# Reading a nanobody interface on a glutaredoxin family protein, mutation by mutation

The target is a glutaredoxin family protein from Alicyclobacillus, and the sequence here may be only one domain of it. Glutaredoxins are small proteins that typically carry out thiol-disulfide chemistry.

Target: MSSNPRVVVYSSPTCSDCNAGKKFLTEHNIDYVDHDVSQQSEADALKKLTGKSIVPTFVINDKILYGFAASREEIEGLLLKSRS

The binder is a nanobody (VHH) of 126 residues.

Starting binder: EVQLLESGGGLVQAGDSLRLSCAASGRTEPPAITGWFRQAPGKEREFVAAINDDGRTTYYADSVKGRFTISRDNAKNTVYLQMNSLKPEDTAIYYCAANLVYFAIPDYIRGEFAYWGQGTQVTVSS

Predicted starting complex, target first:
């Protein structure tokens, strides 16, 4: 239970880094909630949450990470090392 | 829903200038990034220029640097493409495109944009 972090992704279907991040989560069998910011209400919600309006944005437990390629090592540490 | 409407296309002679407009509607906030693309008959769509929401960061394709200027008027939520020293090779349908958010790894050249206008024809005769 404590090894199953809450994962939320803000993404766009036209964003290749977003798609790479979601593919990574799926391939590692990590459940996540996706918010598609091509929908205007989701884009507004992201801006309210973070102020940066950047995709992909990962929210893992309480940590906010911007960009999949840029944050890959930290994402792996949070999600694949969570047993420690 | 945001909608993009291009205007200002037309038929001009080589050496003339033309200004395209891209008006965004459906939101009060400007898109995070707005770009122009063009597609000539029988060719692939290509990147022309892009500008961020506050107008301070601009990008240009090499083929238009020094001749084209992108700008914006946030009071009108409109982005402009000033095209000077037009050449017959600039003949194309010009498309406006936009994203509501920044992509952490943007690929503006490949057209990674969520919203697209209908296009406006620019024809440059010799």
């Amino acid at each position: 239970m404590s090894s199953n972090p809450r994962v939320v992704v803000y993404s766009s279907p036209t964003c290749s880094d977003c798609n790479a991040g979601k593919k990574f989560l799926t391939e590692h069998n990590i459940d996540y909630v996706d918010h598609d910011v091509s929908q205007q209400s989701e884009a507004d919600a992201l801006k309210k949450l973070t102020g940066k309006s950047i995709v992909p944005t990962f929210v893992i437990n309480d940590k906010i990470l911007y960009g999949f390629a840029a944050s890959r090592e930290e994402i792996e540490g949070l999600l694949l090392k969570s047993r420690s | 829903e945001v909608q993009l409407l291009e205007s200002g296309g037309g038929l001009v002679q080589a050496g003339d200038s033309l200004r395209l407009s891209c008006a965004a509607s459906g939101r009060t906030e400007p898109p995070a990034i707005t770009g122009w693309f063009r597609q000539a008959p029988g060719k692939e769509r290509e990147f022309v220029a892009a500008i961020n929401d506050d107008g301070r960061t601009t990008y240009y394709a090499d083929s238009v640097k020094g001749r084209f200027t992108i700008s914006r008027d946030n009071a009108k939520n409109t982005v402009y493409l000033q095209m000077n020293s037009l050449k017959p090779e600039d003949t194309a349908i010009y498309y406006c495109a936009a994203n509501l958010v920044y992509f952490a790894i943007p690929d503006y050249i490949r057209g990674e944009f969520a919203y697209w206008g209908q296009g406006t024809q620019v024809t440059v005769s010799s």

Residues are numbered sequentially along each chain, so antibody numbering schemes don't apply.

The site on the target combines a helical face (D17, Q40, A43, D44, K47) with loops (S12, T14, C15, V37, G51 to P56, G67, A69). It is therefore part charged, part polar and part greasy. In the starting model, binder CDR3 did most of the work. V101 sat against V37, A43, S53 and V55, F103 against S12, T14, C15 and V55, and the backbones of Y102 and A104 hydrogen-bonded to the target's backbone at S53 and V55. In CDR1, R27 formed a salt bridge with D44 and E29 formed one with K47.

Each effect was worked out by comparing the interface scores a structure prediction model gave. The structures are computed too, and nothing here was measured. "The baseline" means the best design so far.

## 1. E29D + F103Y + I109E

This triple mutant is predicted to be helpful, and it became the new baseline. F103, in CDR3, had only packed against S12, T14, C15 and V55. Y103 kept all of that and added hydrogen bonds to S12 and T14. In CDR1, D29 lost the steady salt bridge E29 had made with K47, and position 109 touched nothing before or after. The likely reason is that tyrosine's hydroxyl suits the polar S12 and T14 while its ring still covers C15 and V55, though the three mutations were not separated.

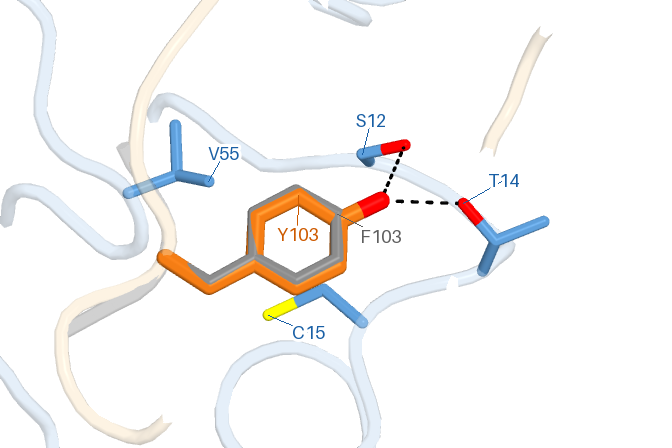
Close-up of F103Y, with the old side chain in gray, the new one in orange and target residues S12, T14, C15 and V55 in blue. Throughout, dashed lines are the polar contacts of just the one model drawn; the discussion ignores those that don't recur across predictions.

## 2. V101L + E112Y + F113D

By the score this mutant is far inferior, so the baseline stayed. All three positions are in CDR3. V101 had filled the greasy patch between V37, A43, S53 and V55, E112 had hydrogen-bonded to S16, and F113 had lightly touched T14. The model could not settle on a trustworthy arrangement for the mutant, so there are no new contacts to read. Putting a charge in place of the aromatic F113 may have hurt, but the blame can't be divided.

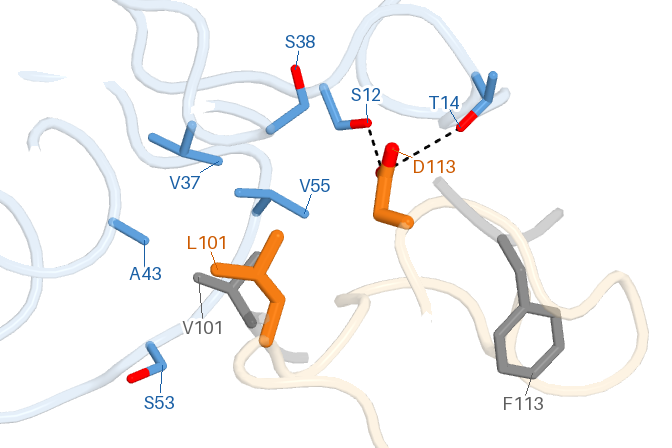
Close-up of V101L and F113D, with target residues S12, T14, V37, S38, A43, S53 and V55.

## 3. Y103F + I105V + F113N

This one is predicted to be strongly harmful, and it was dropped. F103 lost the hydrogen bonds to S12 and T14 and packed only on C15 and V55. V105 still rested on D17, as I105 had, and N113 lost the light touch on T14. Elsewhere, E112 let go of S16, while D29 gained a salt bridge with K47. Losing the hydroxyl at 103 is a plausible cause, since the residue now offered nothing polar to S12 and T14, but F113N came along with it.

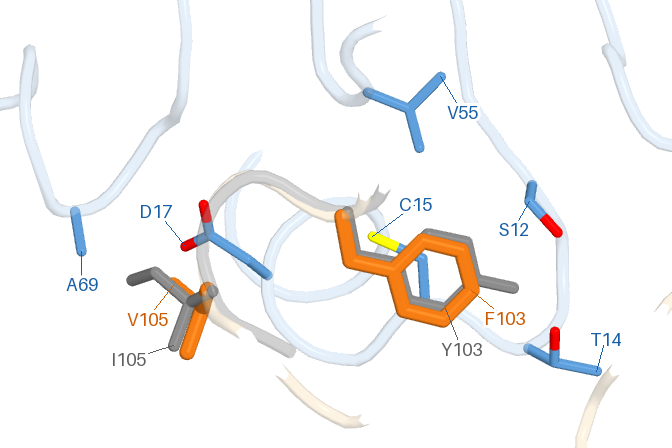
Close-up of Y103F and I105V, with target residues S12, T14, C15, D17, V55 and A69.

## 4. D53E + Y102I + Y108L

The score ranks this mutant superior, and it replaced the baseline. In CDR2, D53 had reached nothing, whereas E53 formed a salt bridge with K47. In CDR3, I102 kept the backbone hydrogen bonds with S53 and V55 and packed on I54. Position 108 had no steady contact either way. D29 also paired with K47 here, and G111's backbone hydrogen-bonded to T14, although Y103 lost its bond to S12. The longer acid at 53 probably helped by reaching the lysine, but no single mutation can claim the gain.

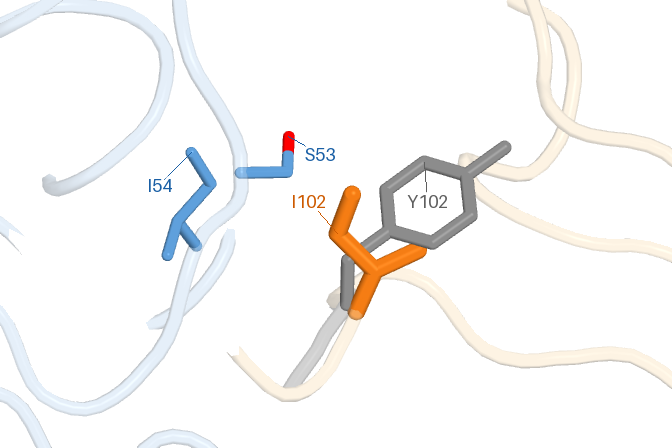
Close-up of Y102I, with target residues S53 and I54.

## 5. A32N + Y103F + A104V

Predicted to be harmful by a wide margin, this mutant left the baseline unchanged. Before it, A32 in CDR1 only grazed S53, Y103 hydrogen-bonded to T14 while packing on T14, C15 and V55, and A104 held V55 backbone to backbone. The mutant gave no reliable binding mode, so its contacts can't say which change did the damage. One suspect is the loss of the hydroxyl at 103, which had been serving T14.

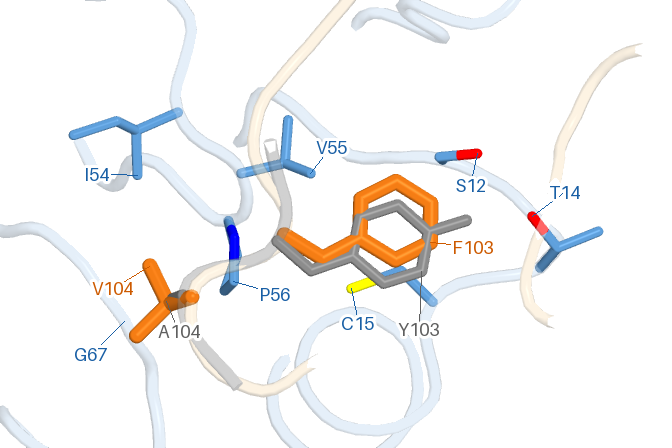
Close-up of Y103F and A104V, with target residues S12, T14, C15, I54, V55, P56 and G67.

## 6. V101A + I105H + G111A

This mutant is inferior by the score, and the baseline was kept. V101 had packed on V37, S53 and V55, while the smaller A101 reached only V55. I105 had rested on D17, and H105 made no steady contact. A111 lost the backbone hydrogen bond G111 had made to T14. Alanine probably left the patch around V37 underfilled, but three sets of contacts weakened together.

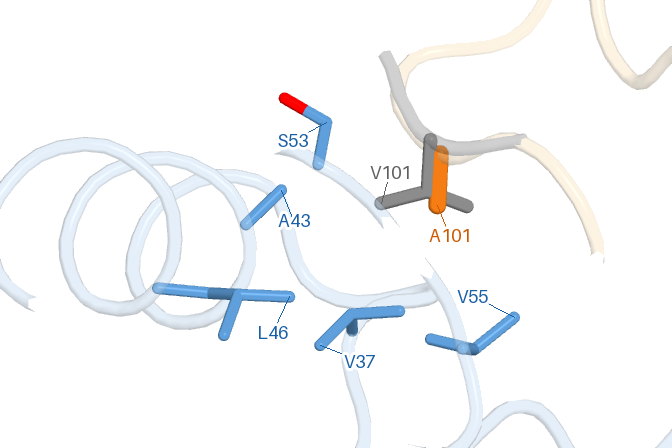
Close-up of V101A, with target residues V37, A43, L46, S53 and V55.

## 7. L100F + I102S + Y103S

A large loss is predicted here, so nothing was carried forward. These three neighbors in CDR3 had covered Q40 and A43 (L100), I54 (I102), and T14, C15 and V55 (Y103). No dependable pose came out of the model. Two serines in place of two large side chains remove much of the greasy surface facing I54, C15 and V55, which likely mattered. What L100F did on its own is unknown.

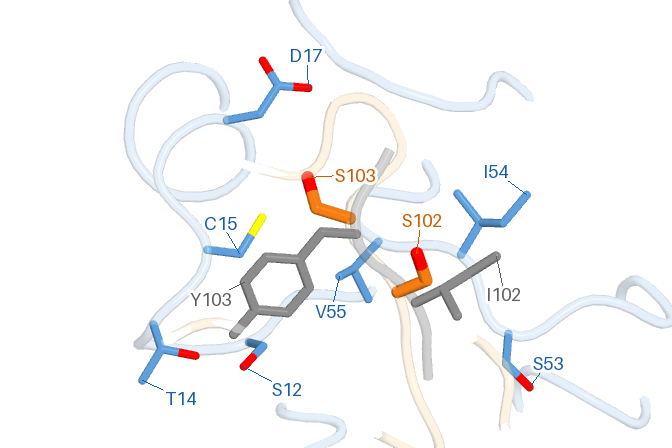
Close-up of I102S and Y103S, with target residues S12, T14, C15, D17, S53, I54 and V55.

## 8. R27M + I102L + Y103N

The prediction is harmful, and the baseline held. In CDR1, R27 had hydrogen-bonded to Q40 and formed a salt bridge with D44, while M27 merely brushed Q40. L102 kept the backbone bonds to S53 and V55 but lost the packing on I54. N103 kept only C15. Methionine has no charge to offer D44, which is probably part of the story, alongside the loss of the aromatic ring at 103.

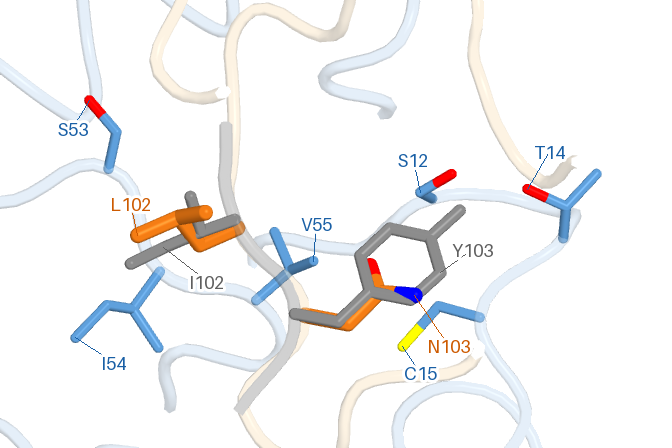
Close-up of Y103N and I102L, with target residues S12, T14, C15, S53, I54 and V55.

## 9. A32N + G111R

This pair is far inferior by the score and was not adopted. Neither new side chain found a steady partner on the target, and G111's backbone bond to T14 disappeared. The wider losses were at K47, where both D29 and E53 let go of their salt bridges. Y103 did regain S12. A bulky, charged arginine in place of glycine may have disturbed the fit, but A32N can't be excluded.

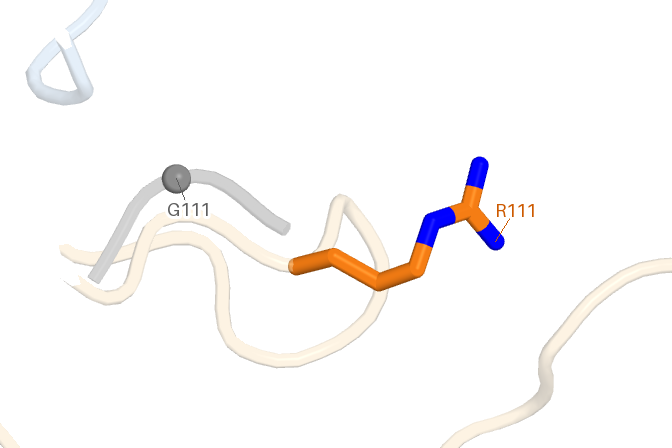
Close-up of G111R, with the old binder laid onto the new pose; no target residue is close enough to be drawn.

## 10. P30T + L100K + Y103H

Predicted to be harmful, this mutant was set aside. P30 in CDR1 had only grazed K47, and T30 made no steady contact. K100 gained a hydrogen bond to Q40 but gave up A43. H103 still packed on C15 and V55 but lost T14 altogether. D29's salt bridge with K47 went as well. The new polar contact at Q40 evidently did not make up for the rest, perhaps because a charged lysine suits A43 poorly.

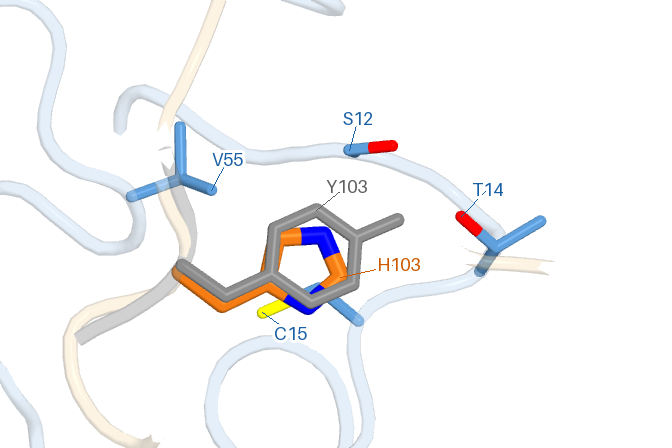
Close-up of Y103H, with target residues S12, T14, C15 and V55.

## 11. N52L + I102Y

This double mutant is superior by the score and became the baseline. Y102 kept the backbone bonds to S53 and V55, and its side chain packed on S53 as well as I54. L52, in CDR2, touched nothing on the target, just like N52. Nearby, E53 added hydrogen bonds to S53, both side chain and backbone, and A104 came to pack on I54. The broader tyrosine ring probably covers this loop better than isoleucine, though N52L may have contributed indirectly.

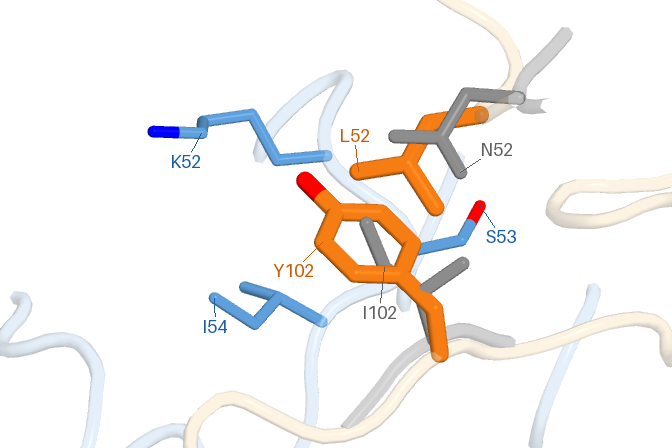
Close-up of I102Y and N52L, with target residues K52, S53 and I54.

## 12. E53Q + V101I + Y103L

The predicted harm is large, and the baseline stood. E53 had been paired with K47 and bonded to S53, V101 had packed on V37, A43, S53 and V55, and Y103 had bonded to T14. The model found no convincing arrangement for the mutant. Q53 carries no charge for K47 and L103 has no hydroxyl for T14, so either could be involved. V101I changes the least chemically, but it isn't cleared.

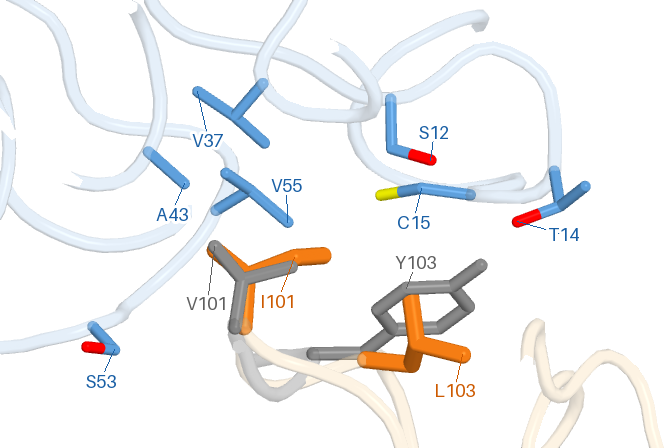
Close-up of V101I and Y103L, with target residues S12, T14, C15, V37, A43, S53 and V55.

## 13. D29W + Y103E + Y115M

By the score this mutant is much inferior, and it was rejected. W29 lost D29's salt bridge with K47, E103 kept only C15 out of T14, C15 and V55, and M115 lost Y115's hydrogen bond to Q40. R27 also dropped its bond to Q40. An acid at 103 is a poor match for greasy V55, and tryptophan can't replace a charge facing K47, so the damage probably had more than one source.

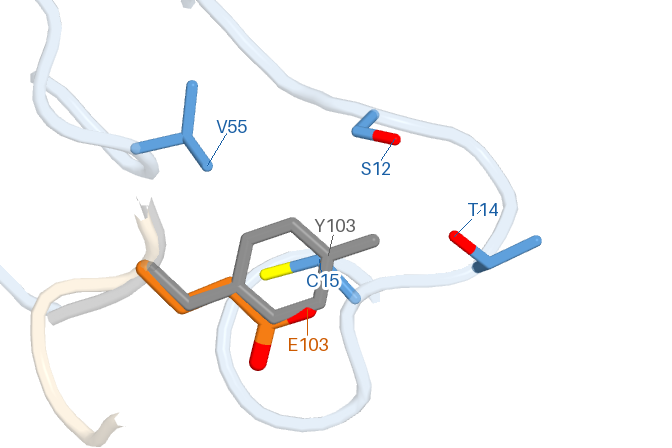
Close-up of Y103E, with target residues S12, T14, C15 and V55.

## 14. V101G + Y103R + Y115L

Again the prediction is strongly harmful, with the baseline retained. V101 and Y103 had supplied the packing over V37, A43, C15 and V55, and Y115 had bonded to Q40. No believable pose emerged. G101 has no side chain to fill the greasy patch, and that is a reasonable suspect, as is the charge brought in at 103.

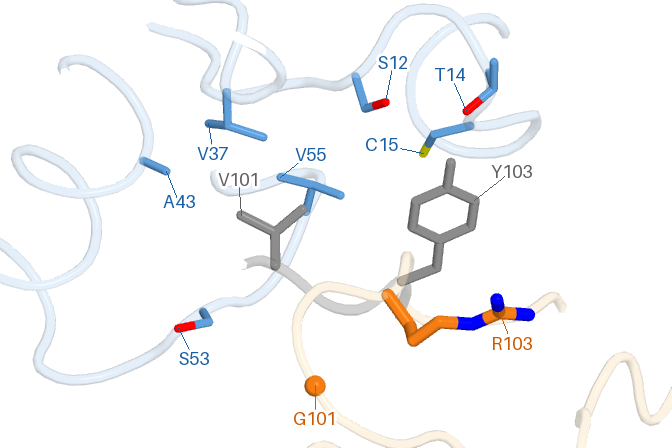
Close-up of Y103R and V101G, with target residues S12, T14, C15, V37, A43, S53 and V55.

## 15. R27H + E53Q + G111D

This mutant is predicted to be harmful, though less drastically, and it was not kept. H27 packed on Q40 and hydrogen-bonded to D44 but no longer formed the salt bridge. Q53 only skimmed K47 and S53, where E53 had held both. D111 actually gained contact with T14, including a backbone hydrogen bond. The likeliest cost is the weakened charge pairing at D44 and K47, which the gain at T14 did not offset.

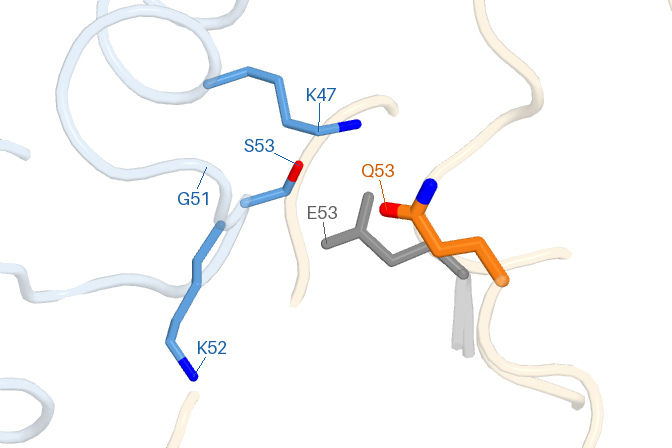
Close-up of E53Q, with target residues K47, G51, K52 and S53.

## 16. R27Q + A104V

The score puts this pair far below the baseline, which remained. Q27 barely met Q40 and lost D44. V104 kept its backbone bonds with V55 and its packing on I54, and even added G67. Its own contacts therefore don't explain a drop this large. Salt bridging by D29 to K47 and E53's bonds to S53 were also lost. Replacing the charged R27 with a neutral side chain fits the loss at D44, but the role of A104V stays open.

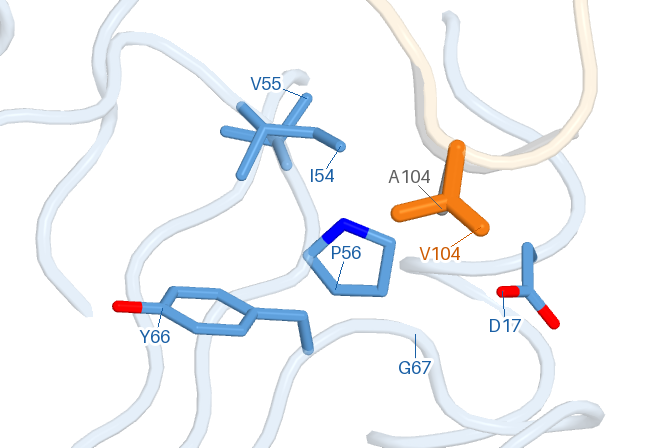
Close-up of A104V, with target residues D17, I54, V55, P56, Y66 and G67.

## 17. L100P + Y102D

This mutant is predicted to be severely harmful and was discarded. L100 had packed on Q40 and A43, and Y102 had covered S53 and I54 while its backbone bonded to S53 and V55. The model offered no pose worth trusting. A charged aspartate is a poor substitute for an aromatic ring over I54, and proline can't donate a backbone hydrogen bond and stiffens a loop, so either mutation could be responsible.

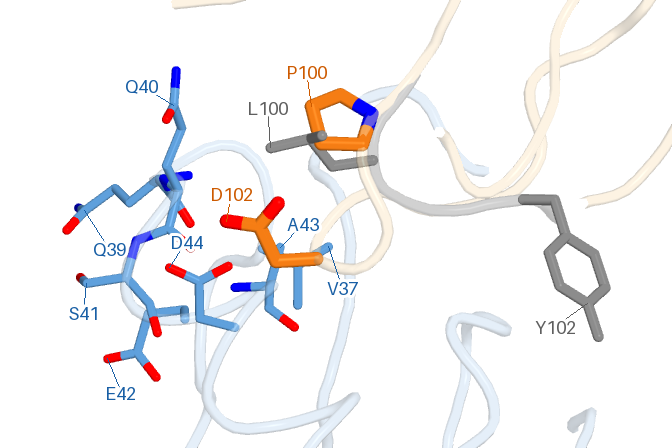
Close-up of Y102D and L100P, with the variant laid onto the earlier design's pose and target residues V37, Q39, Q40, S41, E42, A43 and D44.

## The final design

The best design was the mutant from trial 11, predicted to be far superior to the start. It differs by E29D, N52L, D53E, F103Y, Y108L and I109E. Position 102 went from tyrosine to isoleucine and back.

Final binder: EVQLLESGGGLVQAGDSLRLSCAASGRTDPPAITGWFRQAPGKEREFVAAILEDGRTTYYADSVKGRFTISRDNAKNTVYLQMNSLKPEDTAIYYCAANLVYYAIPDLERGEFAYWGQGTQVTVSS

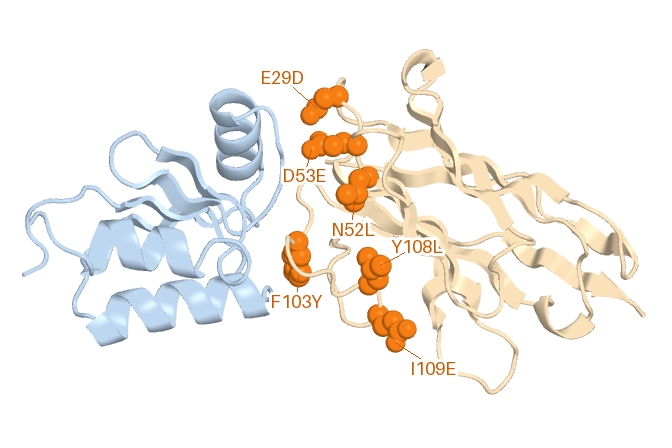
The whole final complex, with the target in pale blue, the binder in pale orange and the side chains that differ from the start as orange spheres.

## What this target wants from a binder

The predictions favor a CDR3 that lies along the S53 to V55 loop, with charged residues from CDR1 and CDR2 reaching the helix.

Position 103 is the most thoroughly tested. Tyrosine is favored there, combining a ring for C15 and V55 with a hydroxyl for T14. Phenylalanine, leucine, serine, asparagine, histidine, glutamate and arginine all appeared in losing mutants, though always with companions.

Position 101 favors valine against V37, A43, S53 and V55. Mutants with glycine, alanine, leucine or isoleucine all lost, so the size may matter in both directions. Position 102 wants a large side chain over I54. Tyrosine and isoleucine both appeared in winning mutants, while serine, leucine and aspartate did not. Leucine at 100 is also worth keeping over Q40 and A43.

For charge, the predictions favor arginine at 27 facing D44, since methionine, histidine and glutamine all came with losses. They also favor an acid near K47, with glutamate at 53 the better supported choice and aspartate at 29 alongside it. Tyrosine at 115, bonding to Q40, looks worth keeping too.

What to avoid is neutralizing those charged positions, putting charge into the greasy CDR3 contacts, or altering A104 and G111 casually. Every mutant that changed either one lost, even when new contacts appeared. Because no mutation was tested alone, each of these preferences is a lead to test separately, not a settled rule.